# Tuning a nanobody against a bacterial cytoskeletal protein

The target is a polymer-forming cytoskeletal protein from Spirochaetota, possibly one domain of it.

Target sequence: MSKTTITEIIESEIDTVLAEDIDFTGELKFSKSLMIKGKFDGKINADGHLFIGPNAHVKAEIKTGKLTCYGKIDGPVFAKERVELSKEAILNGDVTTPDIIIESGCKFNGRCIMDEKQQHTATSTQQQPNASQSSSTSKK

The binder is a nanobody of 116 residues, numbered sequentially along its chain rather than by an antibody scheme.

Starting design: QVQLVESGGGLVQPRGSLRLSCAASGFTLDGYLVSWYRQAPGKEREMVSTILNDVIIYNYSDSVKGRFTISRDNAKNTVYLHMNSLKPEDTAVYYCNAKKGSDNPWGQGTQVTVSS

Here is the predicted structure of the unmutated complex.
């Protein structure tokens, strides 16, 4: 998928689909792709690709790999790789992610925090007294 | 005939372990939300955990969090509830439910008794 367009929802390509009549409260865990079409309240702790359908309403603290949202989210979002908000999407909450696409028409009410340290922090030790001015951390 | 049969209940001492089984016959569990519920005497039935394919949904109740694990064996068309560190308050009838659209079969339940 190019960086200028959001992922199209193709249900047959999504590993797990929670149908529109589903209304859960709790903690959701998955590692592949999952689509929510109904209601969910609680926490999402995932590594995979979360899809929020156009009629879905998710009230949750969300941690995921990728998020593609066509519906409504109330709550904070942490996405390790990317957030995509469609023109129909409503997101009420803060987003932390290194990469974001927001289509024109989206209603995003919150802060977007793009922590560059997670992309550029290559040294977790403090063992470079002489190499600190080398260009390993800032250009690439 | 569509049927869910629970098994594996019994009497166990505190801090013991049990594995409950929910076997489906007459249909496959693919695409079904399979849930374990429990009902203690005089209490309302409460959801313990749910699985859909490889996706696990945990109840918010902290009473079982970290002690009970749901899993699925597709080859045996069976869902399990692995119960560890059992306590007297876990004493209940444990029920299995499978839901997909209008299909909503229930098992008859299996008794778990944790001695005090």
């Amino acid at each position: 998928m190019s960086k200028t367009t959001i992922t199209e929802i193709i249900e047959s390509e999504i590993d797990t689909v929670l149908a529109e009549d589903i209304d859960f409260t709790g903690e959701l865990k998955f590692s592949k792709s999952l689509m929510i079409k109904g209601k969910f309240d609680g926490k999402i702790n995932a590594d995979g690709h979360l899809f929020i359908g156009p009629n879905a309403h998710v009230k949750a603290e969300i941690k995921t790999g990728k998020l593609t949202c066509y519906g409504k989210i109330d709550g904070p979002v942490f996405a390790k790789e990317r957030v995509e908000l469609s023109k129909e999407a409503i997101l009420n909450g803060d987003v932390t992610t290194p990469d974001i696409i927001i289509e024109s028409g989206c209603k995003f009410n919150g802060r977007c925090i793009m922590d560059e340290k997670q992309q550029h922090t290559a040294t977790s030790t403090q063992q470079q007294p002489n190499a600190s001015q080398s260009s390993s951390t800032s250009k690439k | 005939q569509v049927q869910l049969v629970e098994s594996g209940g019994g009497l166990v001492q505190p801090r013991g372990s049990l594995r409950l089984s929910c076997a489906a016959s007459g249909f496959t569990l693919d695409g079904y939300l399979v849930s374990w519920y429990r009902q203690a005497p005089g209490k309302e039935r409460e959801m313990v955990s749910t699985i859909l394919n490889d996706v696990i949904i945990y109840n918010y109740s902290d009473s079982v969090k970290g002690r009970f694990t749901i899993s699925r064996d597709n080859a045996k068309n069976t869902v399990y509830l692995h119960m560890n560190s059992l306590k007297p308050e876990d004493t209940a009838v444990y029920y299995c439910n499978a839901k997909k659209g209008s299909d909503n079969p229930w098992g008859q339940g299996t008794q778990v008794t944790v001695s005090s």

The site on the target consists mostly of strands, with hydrophobic residues such as F24, L28 and L34 among polar and charged ones such as T16, E27 and K29. Adjoining loops contribute D21, I22 and F30. The nanobody meets this surface mainly with CDR2, its second binding loop, helped by CDR1, CDR3 and the framework.

Every structure and outcome here is computed, and no affinity has been measured. Each candidate carries one mutation and is compared with the parent, the best design up to that point.

## What does D to Y at position 54 do?

Predicted affinity is lower. In the parent, this CDR2 aspartate only grazes the target's K32. Tyrosine trades a small acid for a bulky ring, which may suit a lysine neighbour less well. The candidate has no reliable modelled pose, so the cause is uncertain.

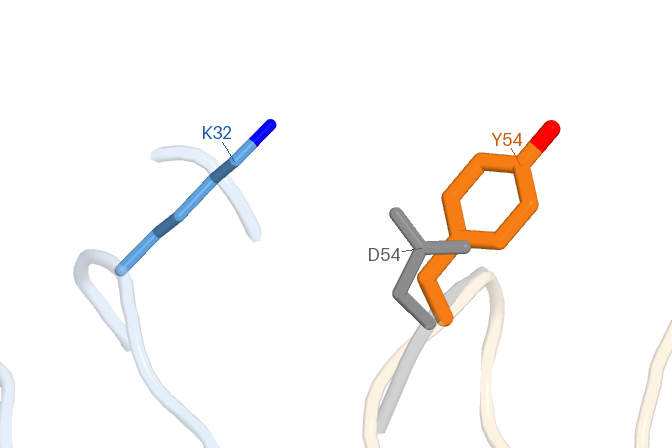
D to Y at position 54, with the old side chain in gray, the new one in orange and the target's K32 in blue. The close-ups each come from a single predicted structure, whose polar contacts are dashed; the description keeps to bonds found in a majority of the models.

## How does T to H at position 50 fare?

This mutation lowers predicted affinity. The binder's T50, in CDR2, rests against the target's F24. Histidine is larger and may not fit beside that ring, though no trustworthy pose emerges to check.

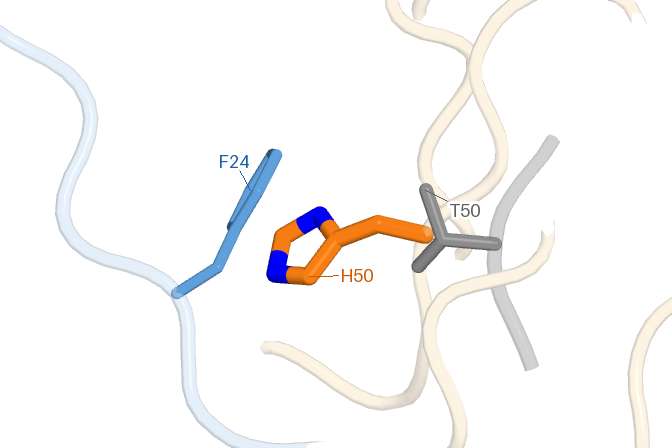
T to H at position 50, beside the target's F24.

## What about T to D at position 50?

Predicted affinity falls, and the binding geometry is unresolved. Aspartate is close to threonine in size, but it would put a charge against the target's F24. Together, the two replacements suggest a preference for something small and uncharged.

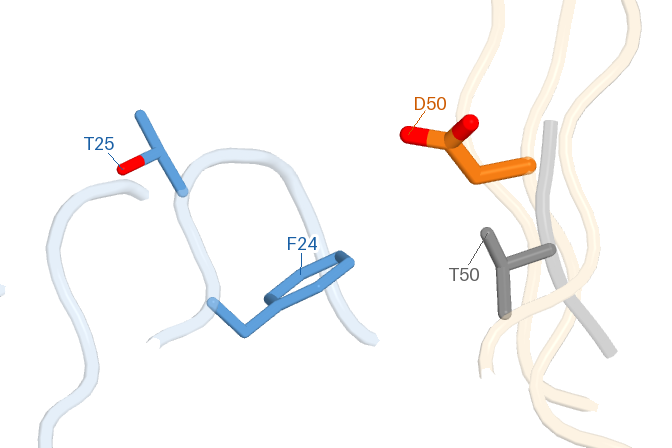
T to D at position 50, with the target's F24 and T25.

## What follows from Y to I at position 58?

The candidate has lower predicted affinity. The parent's Y58, in CDR2, makes a backbone-to-backbone hydrogen bond with the target's E27 and lies against K29. Isoleucine could in principle keep that bond, but a branched, greasy side chain may be a poor match for these charged neighbours. Its pose is too uncertain to say.

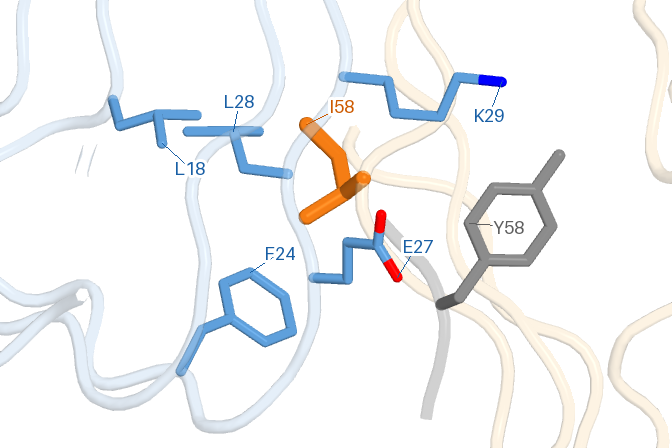
Y to I at position 58, laid onto the parent's pose, near the target's E27 and K29.

## How does V to W at position 55 turn out?

Predicted affinity drops. The binder's V55, in CDR2, nestles among the target's T16, L28, F30 and L34. Tryptophan is probably too big for this largely hydrophobic pocket, and the candidate cannot be placed with confidence.

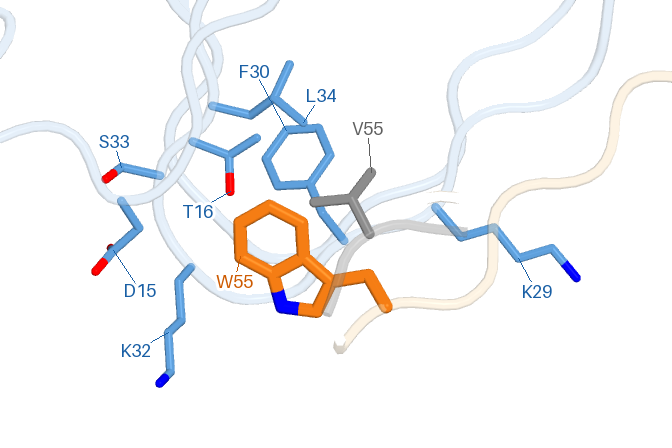
V to W at position 55, among the target's T16, F30 and L34.

## Does I to Y at position 56 matter?

Yes, predicted affinity is lower. The parent's I56 pairs its CDR2 backbone with that of the target's K29. Isoleucine favors an extended backbone and may steady this pairing, but with no dependable pose for tyrosine, the contacts leave the loss unexplained.

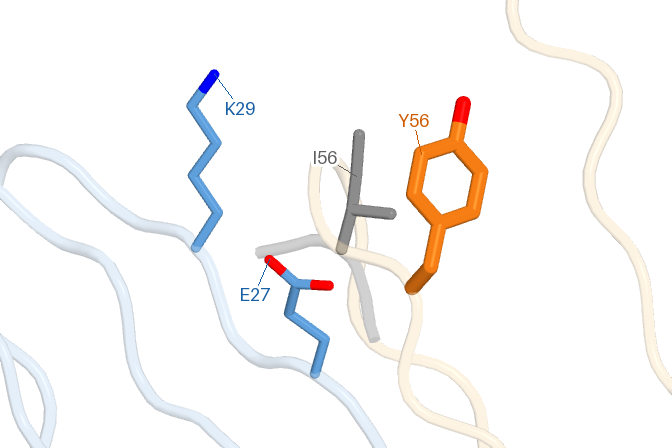
I to Y at position 56, with the target's E27 and K29.

## What happens with L to A at position 33?

The result is lower predicted affinity. The binder's L33 reaches from CDR1 to the target's I22 and F24. Alanine is likely too short to cover these hydrophobic side chains, and no convincing pose is found.

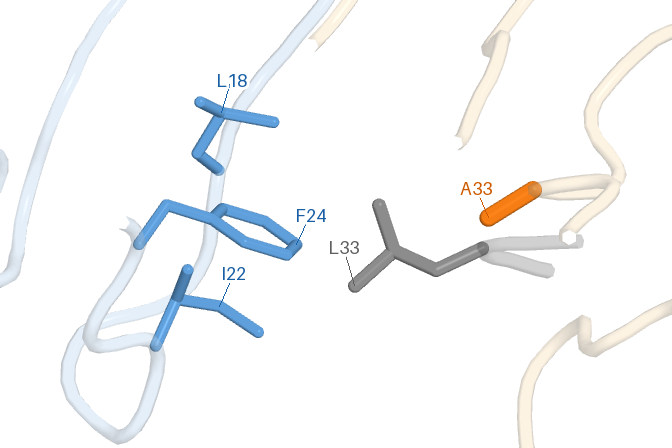
L to A at position 33, near the target's I22 and F24.

## Where does V to Y at position 55 lead?

It leads to lower predicted affinity, without a reliable pose. Like tryptophan, tyrosine would push a large ring into the space that valine fills between the target's T16, L28, F30 and L34. Crowding is a plausible cause.

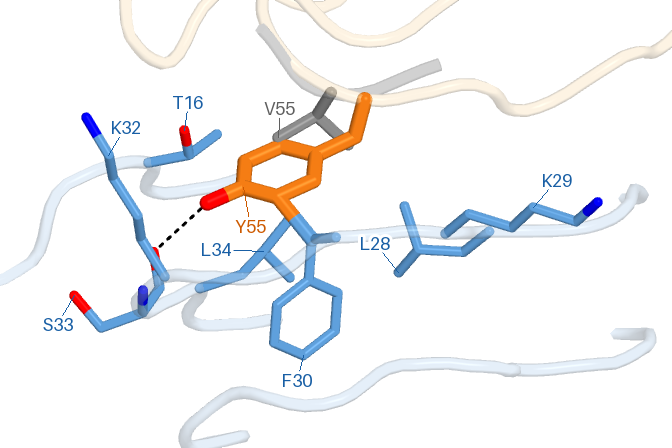
V to Y at position 55, among the target's T16, L28, F30 and L34.

## What is the effect of L to Y at position 52?

Predicted affinity goes down. The parent's L52, in CDR2, leans on the target's T16. A rigid aromatic ring may be hard to accommodate against that strand, although the candidate's placement is too doubtful to confirm a clash.

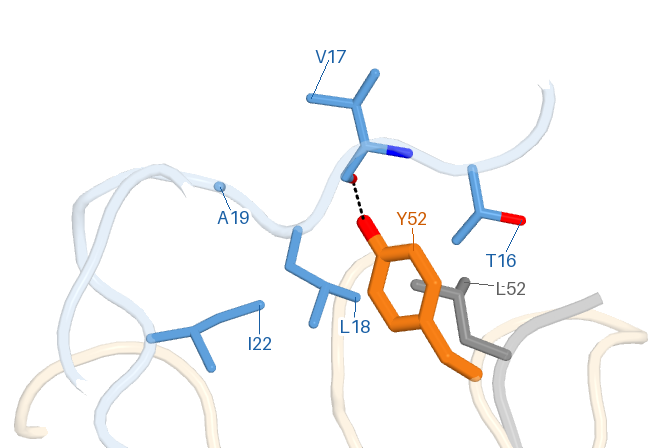
L to Y at position 52, near the target's T16, V17 and L18.

## Does V to I at position 55 make a difference?

It does: predicted affinity is lower, and no clear pose emerges. Isoleucine keeps valine's branching and hydrophobicity while adding just one carbon. That suggests the pocket formed by the target's T16, L28, F30 and L34 has very little spare room.

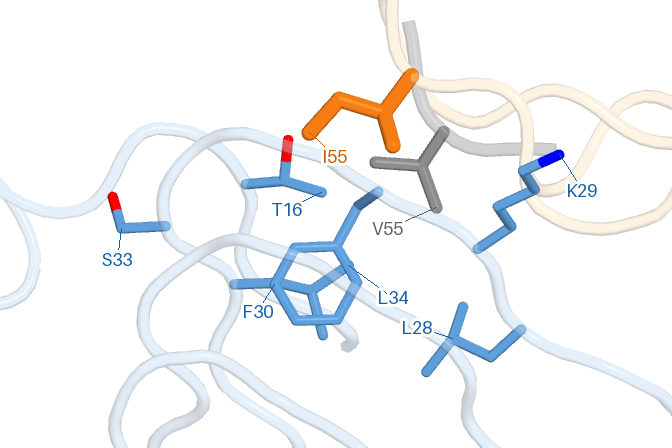
V to I at position 55, with the target's T16, L28, F30 and L34.

## What comes of L to K at position 52?

Predicted affinity is far higher, and this candidate becomes the parent. Lysine keeps leucine's contact with the target's T16 and adds a hydrogen bond to the backbone of V17.

Its neighbours change too. The binder's N53 gains hydrogen bonds to the target's T16 and the backbone of D15, and D54 settles against the target's F30, while Y58 loses its contact with K29. The gain may therefore reflect a better seating of CDR2 as a whole, more than any single bond.

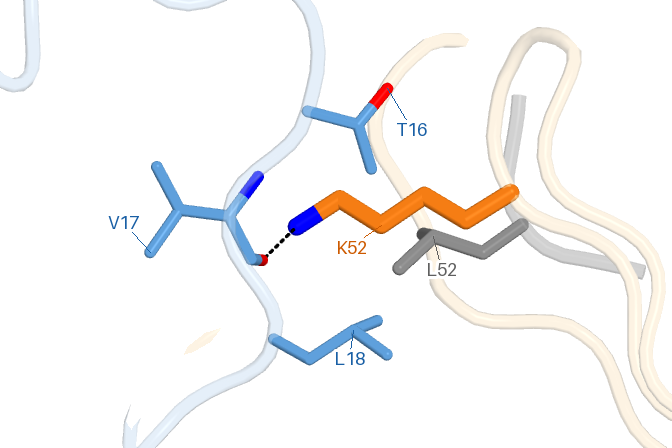
L to K at position 52, with the target's T16, V17 and L18.

## How does I to K at position 57 compare?

Its predicted affinity is far lower. In the new parent, I57 of CDR2 sits against the target's F24, L28 and F40. Lysine would bury a charge in this hydrophobic cluster, a likely reason why the candidate has no credible pose.

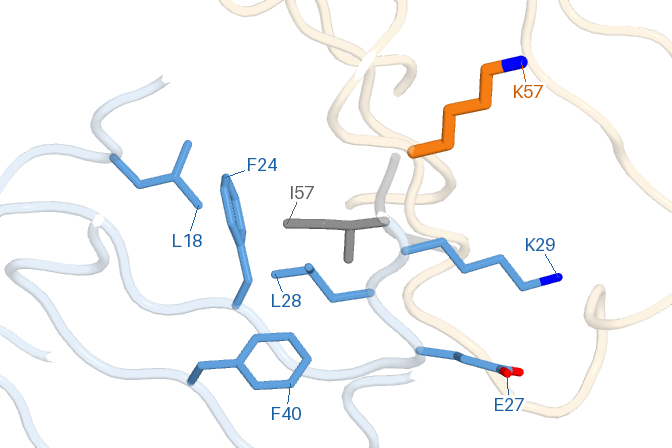
I to K at position 57, laid onto the parent's pose, among the target's F24, L28 and F40.

## And I to V at position 57?

Predicted affinity is about the same, so the parent stays. Valine still touches the target's F24 and L28 but no longer reaches F40. Elsewhere, the binder's L33 and K99 pick up contacts with I22, and its Y60 loses one with T25. Hydrophobic character seems to count for more here than exact length.

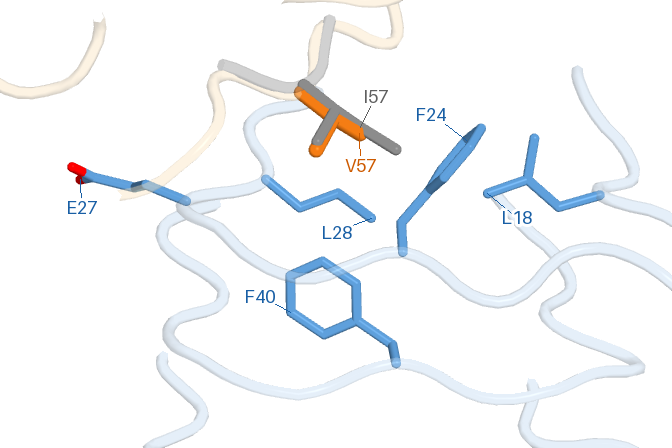
I to V at position 57, with the target's F24, L28 and F40.

## What does Y to F at position 58 change?

It leaves predicted affinity essentially unchanged and is not carried forward. Phenylalanine keeps the backbone hydrogen bond with the target's E27, so the tyrosine hydroxyl appears to contribute little.

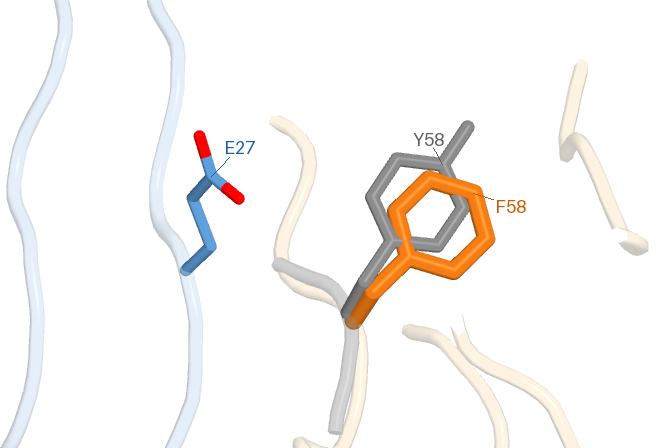
Y to F at position 58, beside the target's E27.

## What is the outcome of V to P at position 55?

Predicted affinity is much lower, with no dependable pose. Proline is compact, but its ring restricts the backbone and removes an amide hydrogen. It may both spoil valine's fit against the target's T16, L28, F30 and L34 and distort the adjacent backbone pairing with K29.

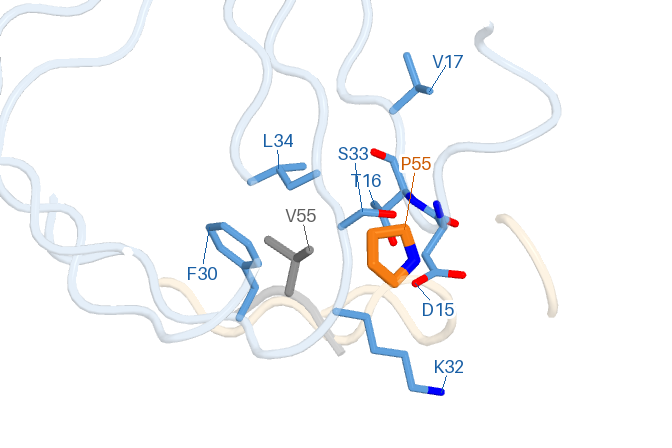
V to P at position 55, laid onto the parent's pose, near the target's T16, F30 and L34.

## How does Y to D at position 58 play out?

Predicted affinity is higher, making this candidate the parent, with both K52 and D58. Aspartate retains the backbone bond with the target's E27. No contact is gained, and two are lost: the binder's D54 with F30, and its Y60 with T25.

The contacts therefore don't explain the improvement. Attraction to the target's nearby K29 is conceivable, but no salt bridge appears and the acidic E27 is also close.

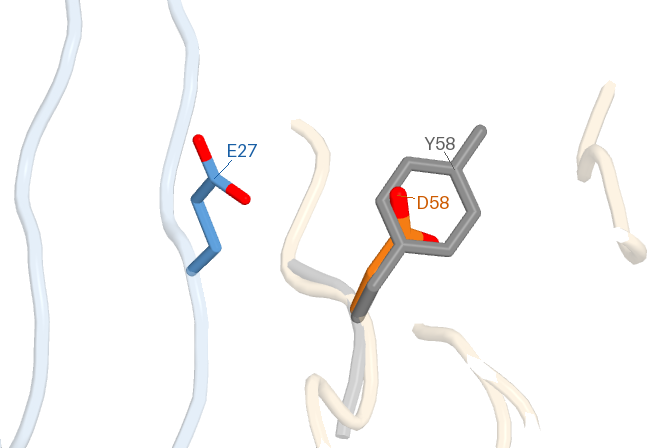
Y to D at position 58, beside the target's E27.

## What does K to V at position 52 bring?

Predicted affinity barely moves, and the parent keeps its lysine. Valine holds the contact with the target's T16 but gives up the hydrogen bond to V17. A potentially repulsive approach between the binder's framework K65 and the target's K43 also disappears, which might offset that loss. Neither lysine's charge nor its hydrogen bond seems essential, and the contacts don't settle why leucine does less well.

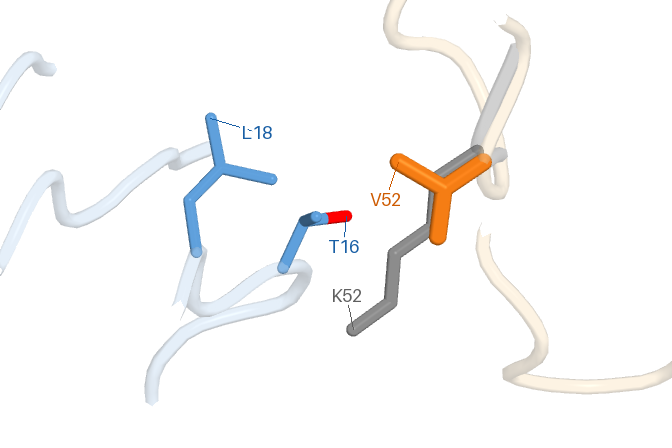
K to V at position 52, with the parent laid onto the new pose, near the target's T16 and L18.

## Does N to E at position 53 shift anything?

Predicted affinity stays about level, and the mutation is not kept. The parent's N53, in CDR2, hydrogen-bonds to the target's T16 and the backbone of D15. Glutamate loses both bonds and simply rests against T16, suggesting that they are dispensable or that the new packing compensates.

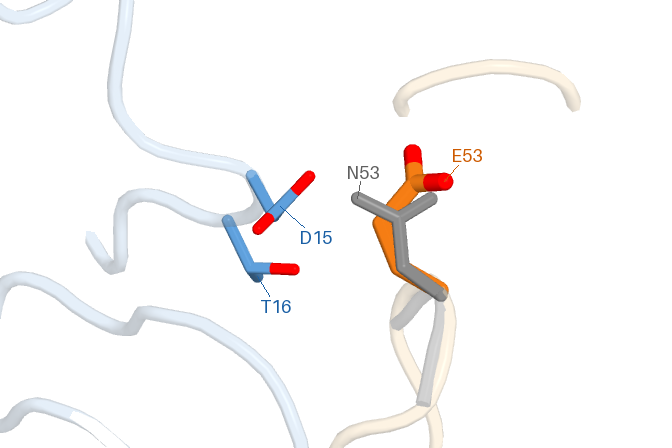
N to E at position 53, with the target's D15 and T16.

## What does this target want from a binder?

The best design overall combines L to K at position 52 with Y to D at position 58. Its predicted affinity is far higher than the starting design's, and its interface is modelled with confidence.

Final design: QVQLVESGGGLVQPRGSLRLSCAASGFTLDGYLVSWYRQAPGKEREMVSTIKNDVIIDNYSDSVKGRFTISRDNAKNTVYLHMNSLKPEDTAVYYCNAKKGSDNPWGQGTQVTVSS

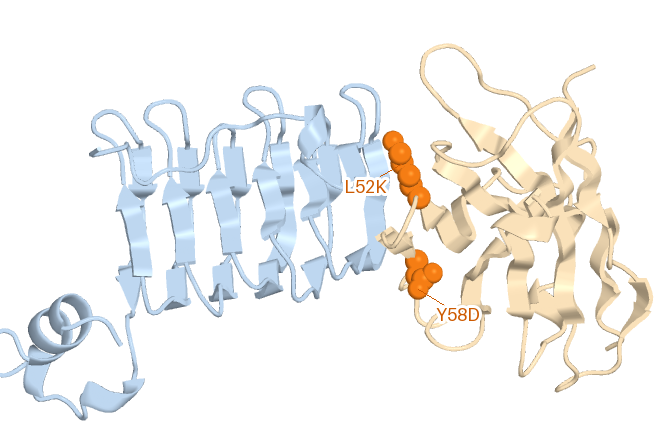
The final complex, with the target in pale blue, the binder in pale orange and the side chains mutated at positions 52 and 58 as orange spheres.

The predictions favor a CDR2 that lies along the target's strand, with binder positions 56 and 58 bonding backbone to backbone with K29 and E27. Isoleucine is preferred to tyrosine at 56. Aspartate does best at 58, where the two aromatics tried are comparable and isoleucine, tried only on the starting design, does worse than tyrosine.

Closely fitted side chains carry the hydrophobic part of the modelled interface. Valine at 55 beats every replacement tried in the pocket of the target's T16, L28, F30 and L34. Around the target's F24, the favored binder residues are isoleucine or valine at 57, leucine at 33 and threonine at 50.

There is more latitude beside the target's T16, where lysine or valine serves at 52 and asparagine or glutamate at 53. The binder's D54 hydrogen-bonds to the target's S31 and K32 in the final model. Its framework Y60 lies against G26, E27 and G42, and K99 of CDR3 forms a salt bridge with D21, though neither of those two positions is varied here.

The predictions argue against charge at 50 or 57, histidine at 50, extra bulk or proline at 55, tyrosine at 52 or 54, and trimming 33 to alanine.